# An antibody Fv against Ruminobacter aspartate dehydrogenase

Let's begin with a lysine. It sits on a loop of our target, aspartate dehydrogenase from Ruminobacter, and reaches between the antibody's heavy chain (HC) and light chain (LC).

Here is the target sequence, possibly a single domain: MGLFDSLFARRRIKQTPYDPKIEEPVLRIGICTGEKVAGFSNLRNGHFREVMLITSDKELDEFCRRYDVDRKSIKEITAG

And here is our starting design: VH: EVQLQQSGPELVKPGASVKVSCKASGYIFSGDLIYWVKQNHGESLEWIAYIIPGSGRIFYNQKFQGKATVTLDKSSSTAFMHLNSLTSEDSAVYYCARYSKDFDFWGQGTLVTVSA VL: QAVVTQESALTTSPGETVTLTCRSSTGADPDDQVFNWVQEKPDHLFSGLIGVNNNRAPGVPARFSGSLTGDKAVLTITGAQTEDEAIYFCALHYNGQDVFGGGTKLTVL

Co-folded model of the target and the binder:
């Protein structure tokens, strides 16, 4: 594998990982609008960092692929 | 009931390889982590790796990269740890453990003895 | 290369309150670290006690509690019981890596 391929692979890994012991994947659903935002909740303080607006199942699959998330592990929450 | 059942003890010669299994039952083998932990002769513990079973994402202790390889069989809810190029320093008890915000369930341990 | 330091041994008596300490060398923000407490009873019987955000693992008696101050995690046993005689390991998770402390042998006399 060439130098550029190695650097590219490291860059892709850097952009996708979350730490499953610090954060958990969450899908936040707006009560009024039904708007879905995928992101991560910090397990210590509950802070939600928004990552991706979800308008379709395909976009949810993209979130899971991009961030290396097991779709079955995503918790749904509602927010006012 | 959650159970982690590990494979039996291994007695091997230096330079050999072993594969330890950890079969999970009693829960959905998906988002909770499976850890591999080495207990050395002085009772000290070292993490080796952990895996998210649903995604297959694996995290290694850098000390064990090249020594340990973790794999998964989702259909049998079984995690595996392969240890290669064994030396006497690899003689230990190896545990799998489930992590769901804590190390709530542990396997019974697998004794690996490397003897000339 | 984080280091986790625990007392090697402590002695207490039934009914007394005992504290076990666990200190990390990271100096990191508390929200970027996770401490866990694990109990080892005779014959390599491991069970989790305290997890993320100091939650007790399922089935753990209320006498076990965890707290966190800076780089120091504390396990408190309020009203120790003879069956609490065990080795207690602290585990730190930081920056994708884990480190176990050396374990504290608790004797209950």
């Amino acid at each position: 594998m060439g130098l550029f391929d190695s650097l590219f692979a490291r860059r892709r890994i850097k952009q996708t990982p979350y730490d499953p012991k610090i954060e958990e994947p969450v899908l936040r659903i707006g009560i009024c609008t039904g708007e879905k935002v995928a992101g991560f909740s910090n397990l210590r303080n509950g802070h939600f960092r928004e990552v991706m607006l979800i308008t379709s199942d395909k976009e949810l699959d993209e979130f899971c692929r991009r961030y290396d998330v097991d779709r079955k592990s995503i918790k749904e929450i509602t927010a006012g | 009931e959650v159970q982690l059942q590990q494979s039996g003890p291994e007695l091997v010669k230096p330079g050999a390889s072993v594969k330890v299994s950890c079969k999970a039952s009693g829960y959905i083998f998906s988002g909770d982590l499976i850890y591999w932990v080495k207990q050395n002769h002085g009772e000290s513990l070292e993490w080796i790796a952990y895996i998210i079973p649903g995604s297959g994402r694996i995290f290694y202790n850098q000390k064990f990269q090249g020594k340990a390889t973790v794999t998964l069989d989702k259909s049998s809810s079984t995690a595996f740890m392969h240890l290669n190029s064994l030396t006497s320093e690899d003689s230990a008890v190896y545990y799998c453990a489930r992590y769901s915000k804590d190390f709530d369930f542990w396997g019974q341990g697998t004794l690996v003895t490397v003897s000339a | 290369q984080a280091v986790v330091t625990q007392e090697s041994a402590l002695t207490t008596s039934p009914g007394e309150t005992v504290t076990l300490t666990c200190r990390s060398s990271t100096g990191a923000d508390p929200d970027d670290q996770v401490f866990n407490w694990v109990q080892e009873k005779p014959d390599h019987l491991f069970s989790g006690l305290i997890g993320v955000n100091n939650n007790r693992a399922p089935g753990v008696p209320a006498r076990f509690s965890g707290s966190l101050t800076g780089d120091k995690a504390v396990l408190t046993i309020t009203g120790a019981q003879t069956e609490d005689e065990a080795i207690y390991f602290c585990a730190l998770h930081y920056n994708g890596q884990d480190v176990f402390g050396g374990g504290t042998k608790l004797t209950v006399l």

Binder residues always carry HC or LC, unprefixed residues are the target's, and numbering is sequential along each chain. Every structure and outcome is a prediction, with no measured affinity behind it.

Our lysine, Lys21, meets HC Leu33, HC Tyr35, HC Tyr99 and LC His93, and forms a salt bridge with LC Asp98. Elsewhere, HC Arg57 pairs with Asp68, and LC Asp31 with Arg44. Each variant is built on the running best and compared with it.

## Variant 1

We combine HC Ser30→Lys, HC Tyr35→Arg, HC Tyr50→Leu and HC Lys101→Ser, and the design ranks far worse. No reliable pose emerges, so we reason from the old contacts. HC Ser30 hydrogen-bonds to Asp70, and HC Tyr35 to Lys21. An arginine beside that lysine may repel it, though the substitutions cannot be separated.

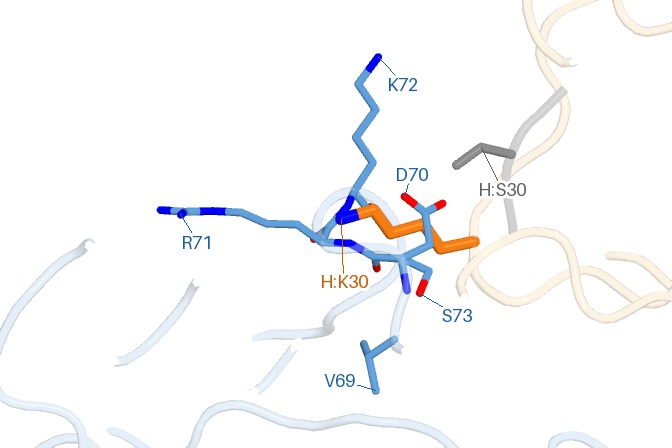
HC Ser30→Lys overlaid on the earlier pose near Asp70, with the old side chain gray, the new orange and target residues blue. Each close-up shows one of several predicted models, with close polar atoms joined by dashes; the text goes by what most predictions agree on, which may be fewer bonds.

## Variant 2

With LC Val52→Asp and LC His93→Ser, the modelled interaction gets much weaker. The valine lies against Leu43 and Arg44, while the histidine hydrogen-bonds to Asp19 and touches Lys21 and Ile22. The new geometry is uncertain, but a carboxylate and a small serine probably replace that packing poorly.

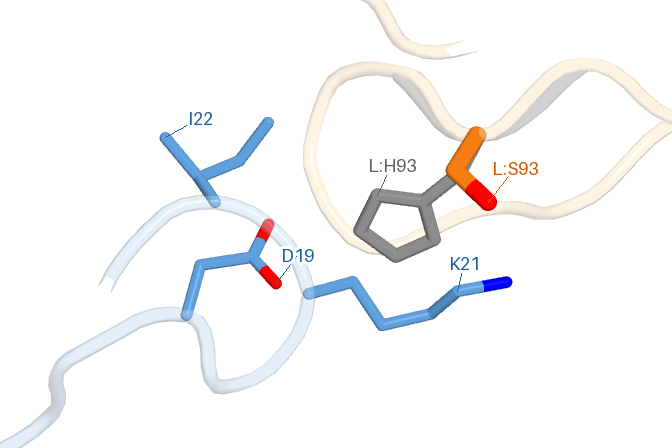
LC His93→Ser on the earlier pose, with Asp19, Lys21 and Ile22.

## Variant 3

Next come HC Tyr35→Ala, HC Arg57→Ile, LC Val52→Glu and LC Gly96→Lys, which together rank far worse. The binder cannot be placed with confidence. Alanine lacks the hydroxyl that bonds to Lys21, and isoleucine cannot form a salt bridge with Asp68; either loss might contribute.

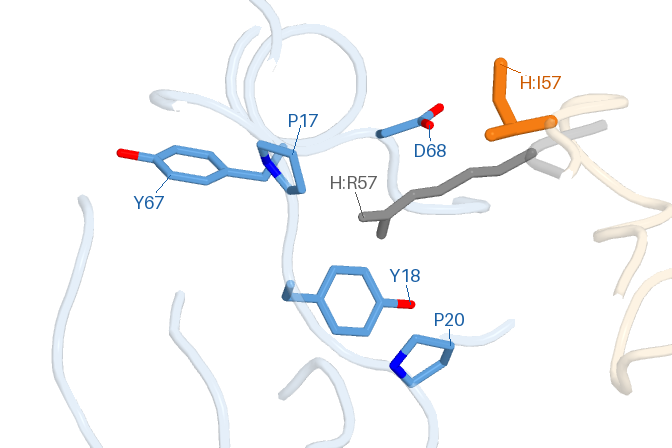
HC Arg57→Ile on the earlier pose, near Pro17, Tyr18 and Asp68.

## Variant 4

HC Gly31→Phe with HC Tyr99→Ile ranks far worse. We add a bulky ring where glycine grazes Asp70 and remove one from beside Lys21. Without a trustworthy pose, crowding and lost packing are both guesses.

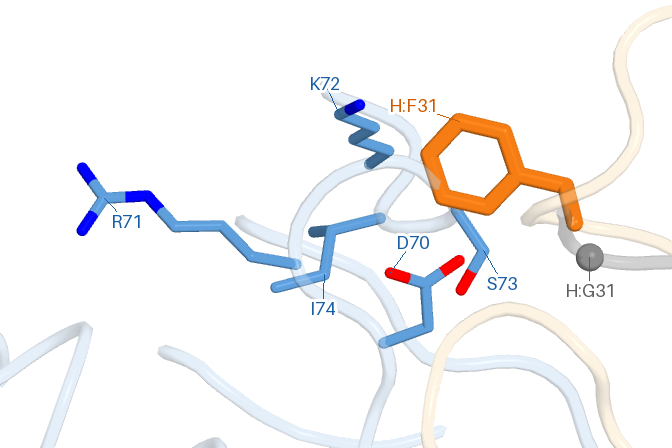
HC Gly31→Phe on the earlier pose, beside Asp70 through Ile74.

## Variant 5

Now take HC Tyr99→Gln alone: the modelled interaction gets weaker. This CDR-H3 tyrosine rests against Lys21. We cannot place the glutamine reliably, but lysine's long hydrocarbon stem plausibly prefers a broad ring to a flexible amide.

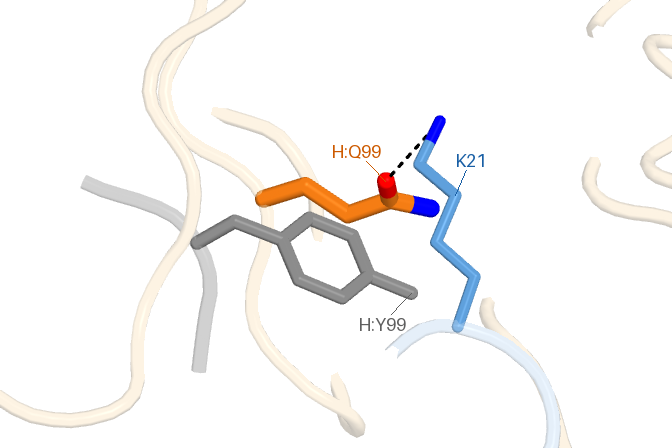
HC Tyr99→Gln beside Lys21.

## Variant 6

Pairing LC Asn53→Glu with LC His93→Gln ranks far worse, so the start remains the running best. An acid near Arg44 sounds attractive, but we also lose the histidine ring against Asp19, Lys21 and Ile22. The pose is too uncertain to tell their effects apart.

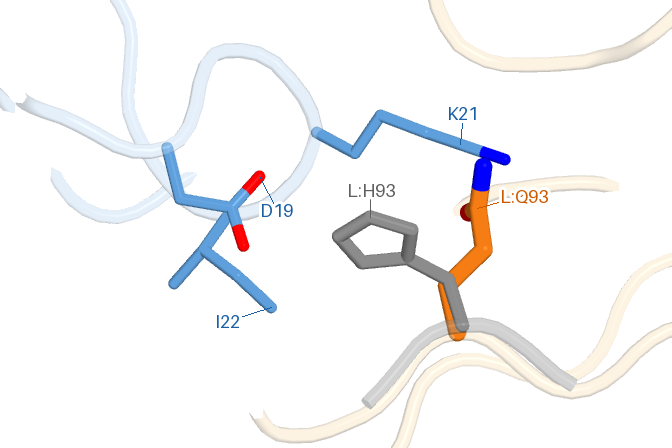
LC His93→Gln on the earlier pose, with Asp19, Lys21 and Ile22.

## Variant 7

With LC Gly96→Phe, the modelled interaction gets stronger. Glycine in CDR-L3 only brushes Asp19. Phenylalanine lies along Pro17, Tyr18 and Asp19 and adds a backbone hydrogen bond to Asp19. Covering this loop apparently outweighs losing the bond from HC Ser30 to Asp70. We carry the substitution forward.

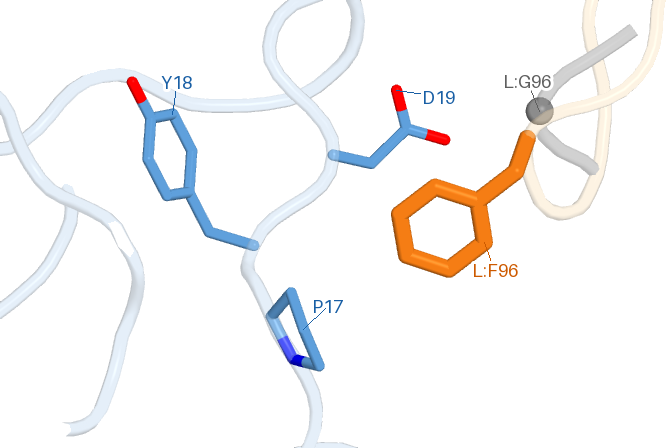
LC Gly96→Phe with Pro17, Tyr18 and Asp19.

## Variant 8

HC Gly31→Lys ranks about the same. Neither residue holds a steady contact with the target, which may explain the indifference, although HC Phe59 slips off Pro20. We keep the glycine.

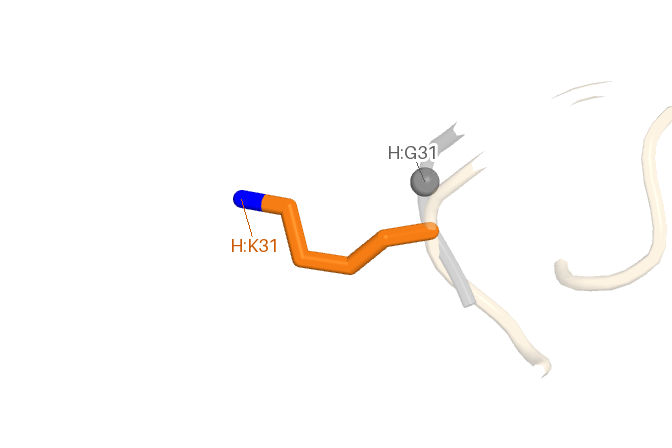
HC Gly31→Lys, with no target residue close enough to draw.

## Variant 9

Try HC Leu33→Gln, and the design ranks worse. The CDR-H1 leucine fits against Pro20 and Lys21, which glutamine hardly reaches. That surface seems to prefer a nonpolar partner, and a new contact between HC Arg57 and Tyr18 does not compensate.

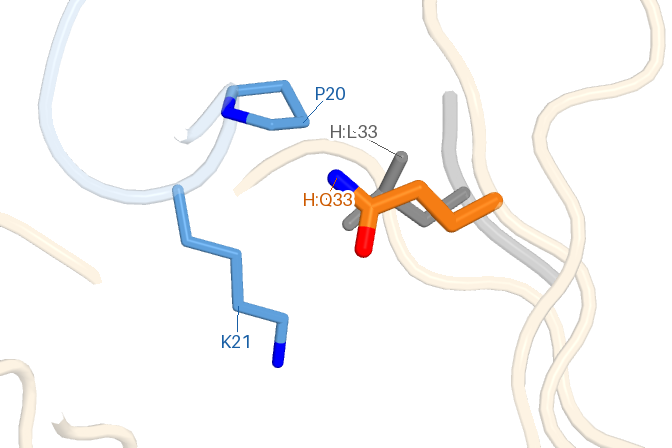
HC Leu33→Gln beside Pro20 and Lys21.

## Variant 10

In CDR-H2, HC Ile52→Leu with HC Ser55→Thr ranks better. Threonine, a methyl group larger, settles against Asp68, Val69 and Asp70, a loop that serine only skims. Meanwhile, leucine gives up Pro20, and HC Arg57 loses its hydrogen bond to the Tyr18 backbone. Threonine looks the likelier contributor, but neither is tested alone. Both join the running best.

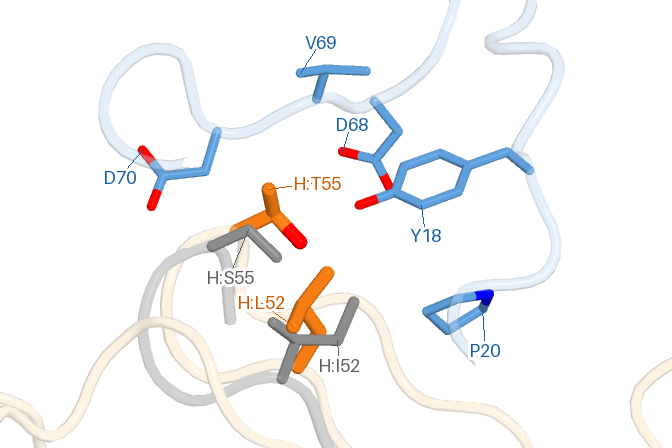
HC Ser55→Thr and HC Ile52→Leu, with Tyr18, Pro20 and Asp68 through Asp70.

## Variant 11

We make HC Leu52→Ile, HC Pro53→Thr, LC Pro30→Ser and LC Phe96→Gly, and the modelled interaction weakens. Isoleucine recovers Pro20, and serine gains a backbone hydrogen bond to Arg44. The losses presumably count for more: the ring over Tyr18 and Asp19 disappears, HC Thr55 leaves Val69, and LC Asp31 loses its backbone bond to Asn42.

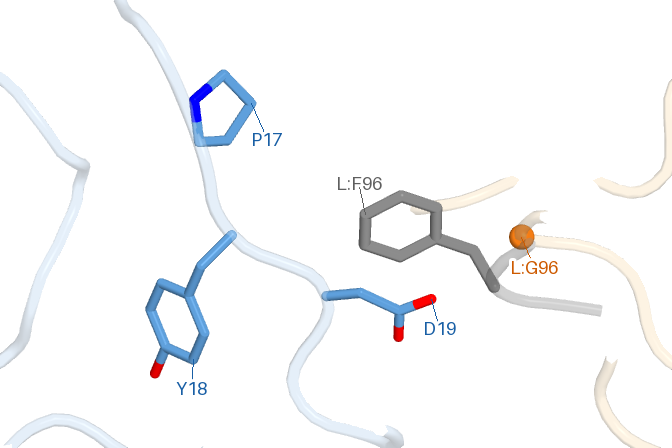
LC Phe96→Gly with Pro17, Tyr18 and Asp19.

## Variant 12

HC Thr55→Ser and LC Phe96→Gly together rank worse. Both smaller residues retain only glancing contact with their target loops, though HC Arg57 regains its bond to Tyr18. This fits the idea that filling these spaces helps, without telling us each one's share.

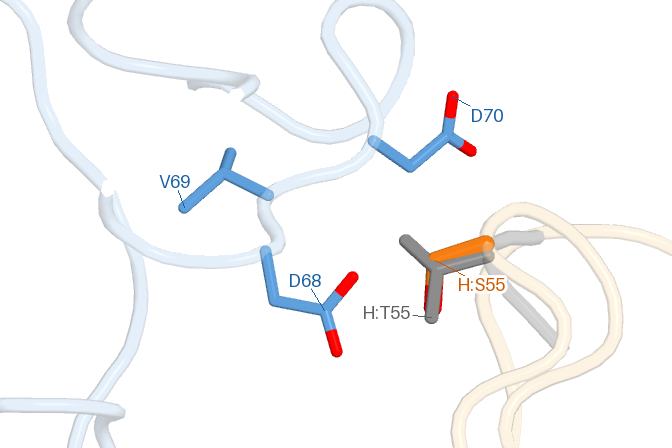
HC Thr55→Ser beside Asp68, Val69 and Asp70.

## Variant 13

What about HC Thr55→Ile with LC Phe96→Pro? The modelled interaction gets weaker. Isoleucine keeps threonine's contacts, so suspicion falls on proline, which has neither an aromatic ring nor a backbone NH and lets go of Tyr18 and Asp19. Hydrogen bonds also shift elsewhere, with LC Asp31 losing those to Asn42 and Asn45.

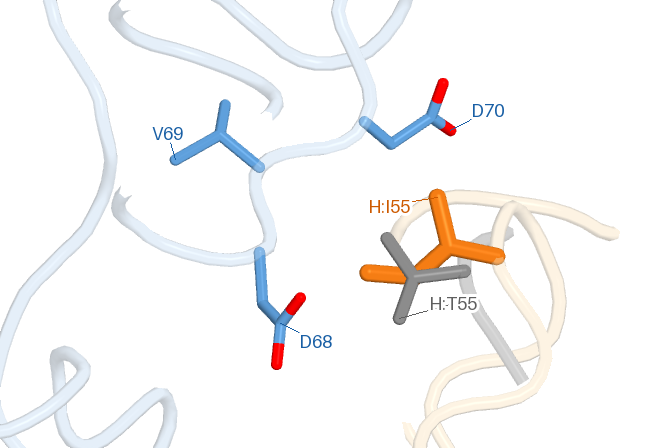
HC Thr55→Ile beside Asp68, Val69 and Asp70.

## Variant 14

Here HC Tyr50→Asn, HC Tyr99→Ile, LC His93→Leu and LC Asn95→Thr rank far worse, with no dependable pose. HC Tyr50 and LC Asn95 make only marginal contacts, so the likelier cost is removing the rings around Lys21, along with histidine's hydrogen bond to Asp19.

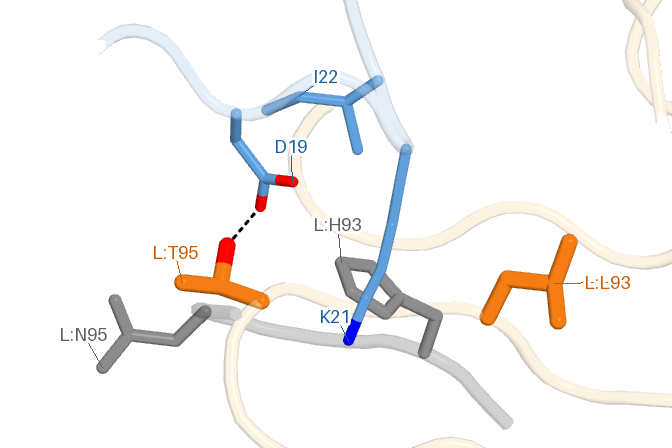
LC His93→Leu and LC Asn95→Thr, with Asp19, Lys21 and Ile22.

## Variant 15

After LC Gln33→Glu and LC Asn53→Tyr, the design ranks worse. Yet glutamate gains a backbone hydrogen bond to Arg44, and tyrosine lies against Leu43 and Arg44, bonding to the Leu43 backbone. The contacts don't explain this result.

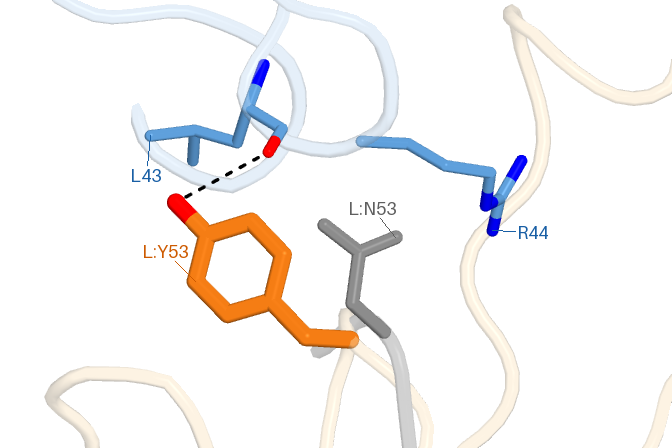
LC Asn53→Tyr with Leu43 and Arg44.

## Variant 16

HC Ser30→Val, HC Tyr35→Asn, LC Asp31→Asn and LC Phe96→Tyr leave the modelled interaction essentially unchanged. HC Asn35 still hydrogen-bonds to Lys21, and HC Tyr50 now leans on that lysine, perhaps replacing the lost ring. LC Asn31 gives up the Arg44 salt bridge, while LC Tyr96 holds Asp19 and bonds to the Pro17 backbone. Gains and losses may cancel, and we keep none of these substitutions.

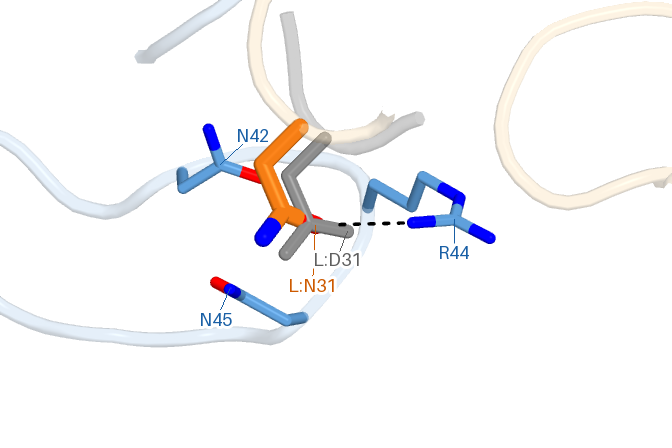
LC Asp31→Asn with Asn42, Arg44 and Asn45.

## Variant 17

We combine HC Asp102→Thr, LC Pro30→Ser, LC Phe35→Val and LC Asn95→His, and the design ranks better. Serine adds a backbone hydrogen bond to Arg44, whose salt bridge moves from LC Asp31 to LC Asp29. Removing proline may let CDR-L1 adjust. The other positions have little or no target contact, but could act indirectly. All four substitutions go forward.

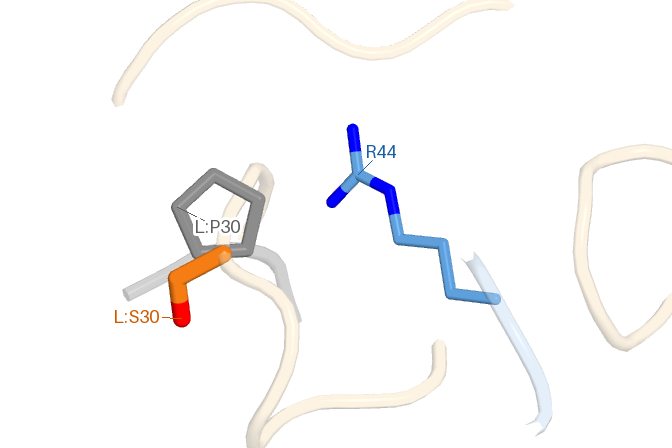
LC Pro30→Ser beside Arg44.

## Variant 18

With LC Ser30→Arg, the ranking stays about level. The backbone hydrogen bond to Arg44 survives, suggesting that the main chain matters more here than the side chain. Serine stays.

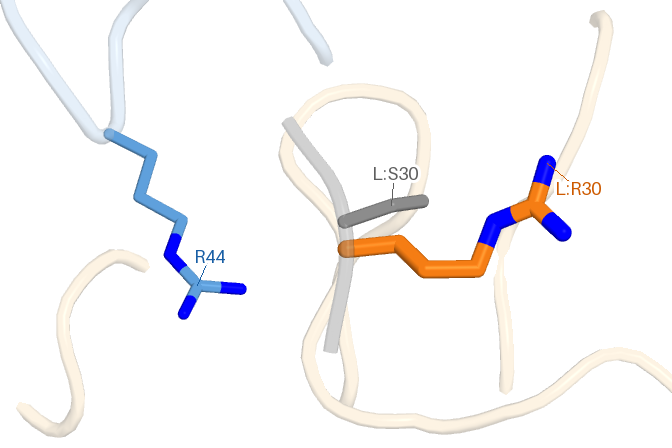
LC Ser30→Arg beside Arg44.

## What this target wants

Our overall best is variant 17: VH: EVQLQQSGPELVKPGASVKVSCKASGYIFSGDLIYWVKQNHGESLEWIAYILPGTGRIFYNQKFQGKATVTLDKSSSTAFMHLNSLTSEDSAVYYCARYSKTFDFWGQGTLVTVSA VL: QAVVTQESALTTSPGETVTLTCRSSTGADSDDQVVNWVQEKPDHLFSGLIGVNNNRAPGVPARFSGSLTGDKAVLTITGAQTEDEAIYFCALHYHFQDVFGGGTKLTVL

It carries HC Ile52→Leu, HC Ser55→Thr, HC Asp102→Thr, LC Pro30→Ser, LC Phe35→Val, LC Asn95→His and LC Gly96→Phe. It ranks far better than the start, and its predicted interface is moderately confident.

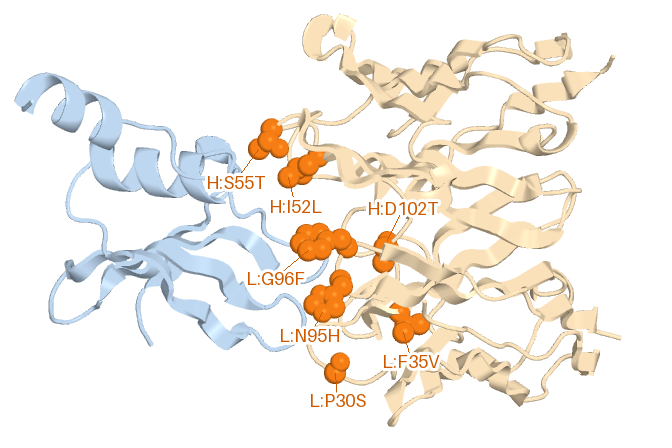
The final complex, with the target pale blue, the binder pale orange and side chains that differ from the start as orange spheres.

So, back to our lysine. The predictions favor surrounding Lys21 with nonpolar HC Leu33, aromatic HC Tyr99, a hydrogen-bonding partner at HC position 35 and acidic LC Asp98. They also favor keeping LC His93, although it is only ever replaced alongside other residues. The clearest gain comes from an aromatic ring at LC position 96, covering Tyr18 and Asp19.

Around that core, the favored design sets HC Thr55 and positively charged HC Arg57 against the acidic Asp68 loop, and offers Arg44 a carboxylate and a backbone hydrogen bond from CDR-L1. The evidence there comes mostly from combined substitutions.

What should we avoid? The predictions discourage stripping the rings around Lys21, trading its nonpolar packing for glutamine, leaving LC position 96 without an aromatic side chain, and assuming that extra contacts near Arg44 must help.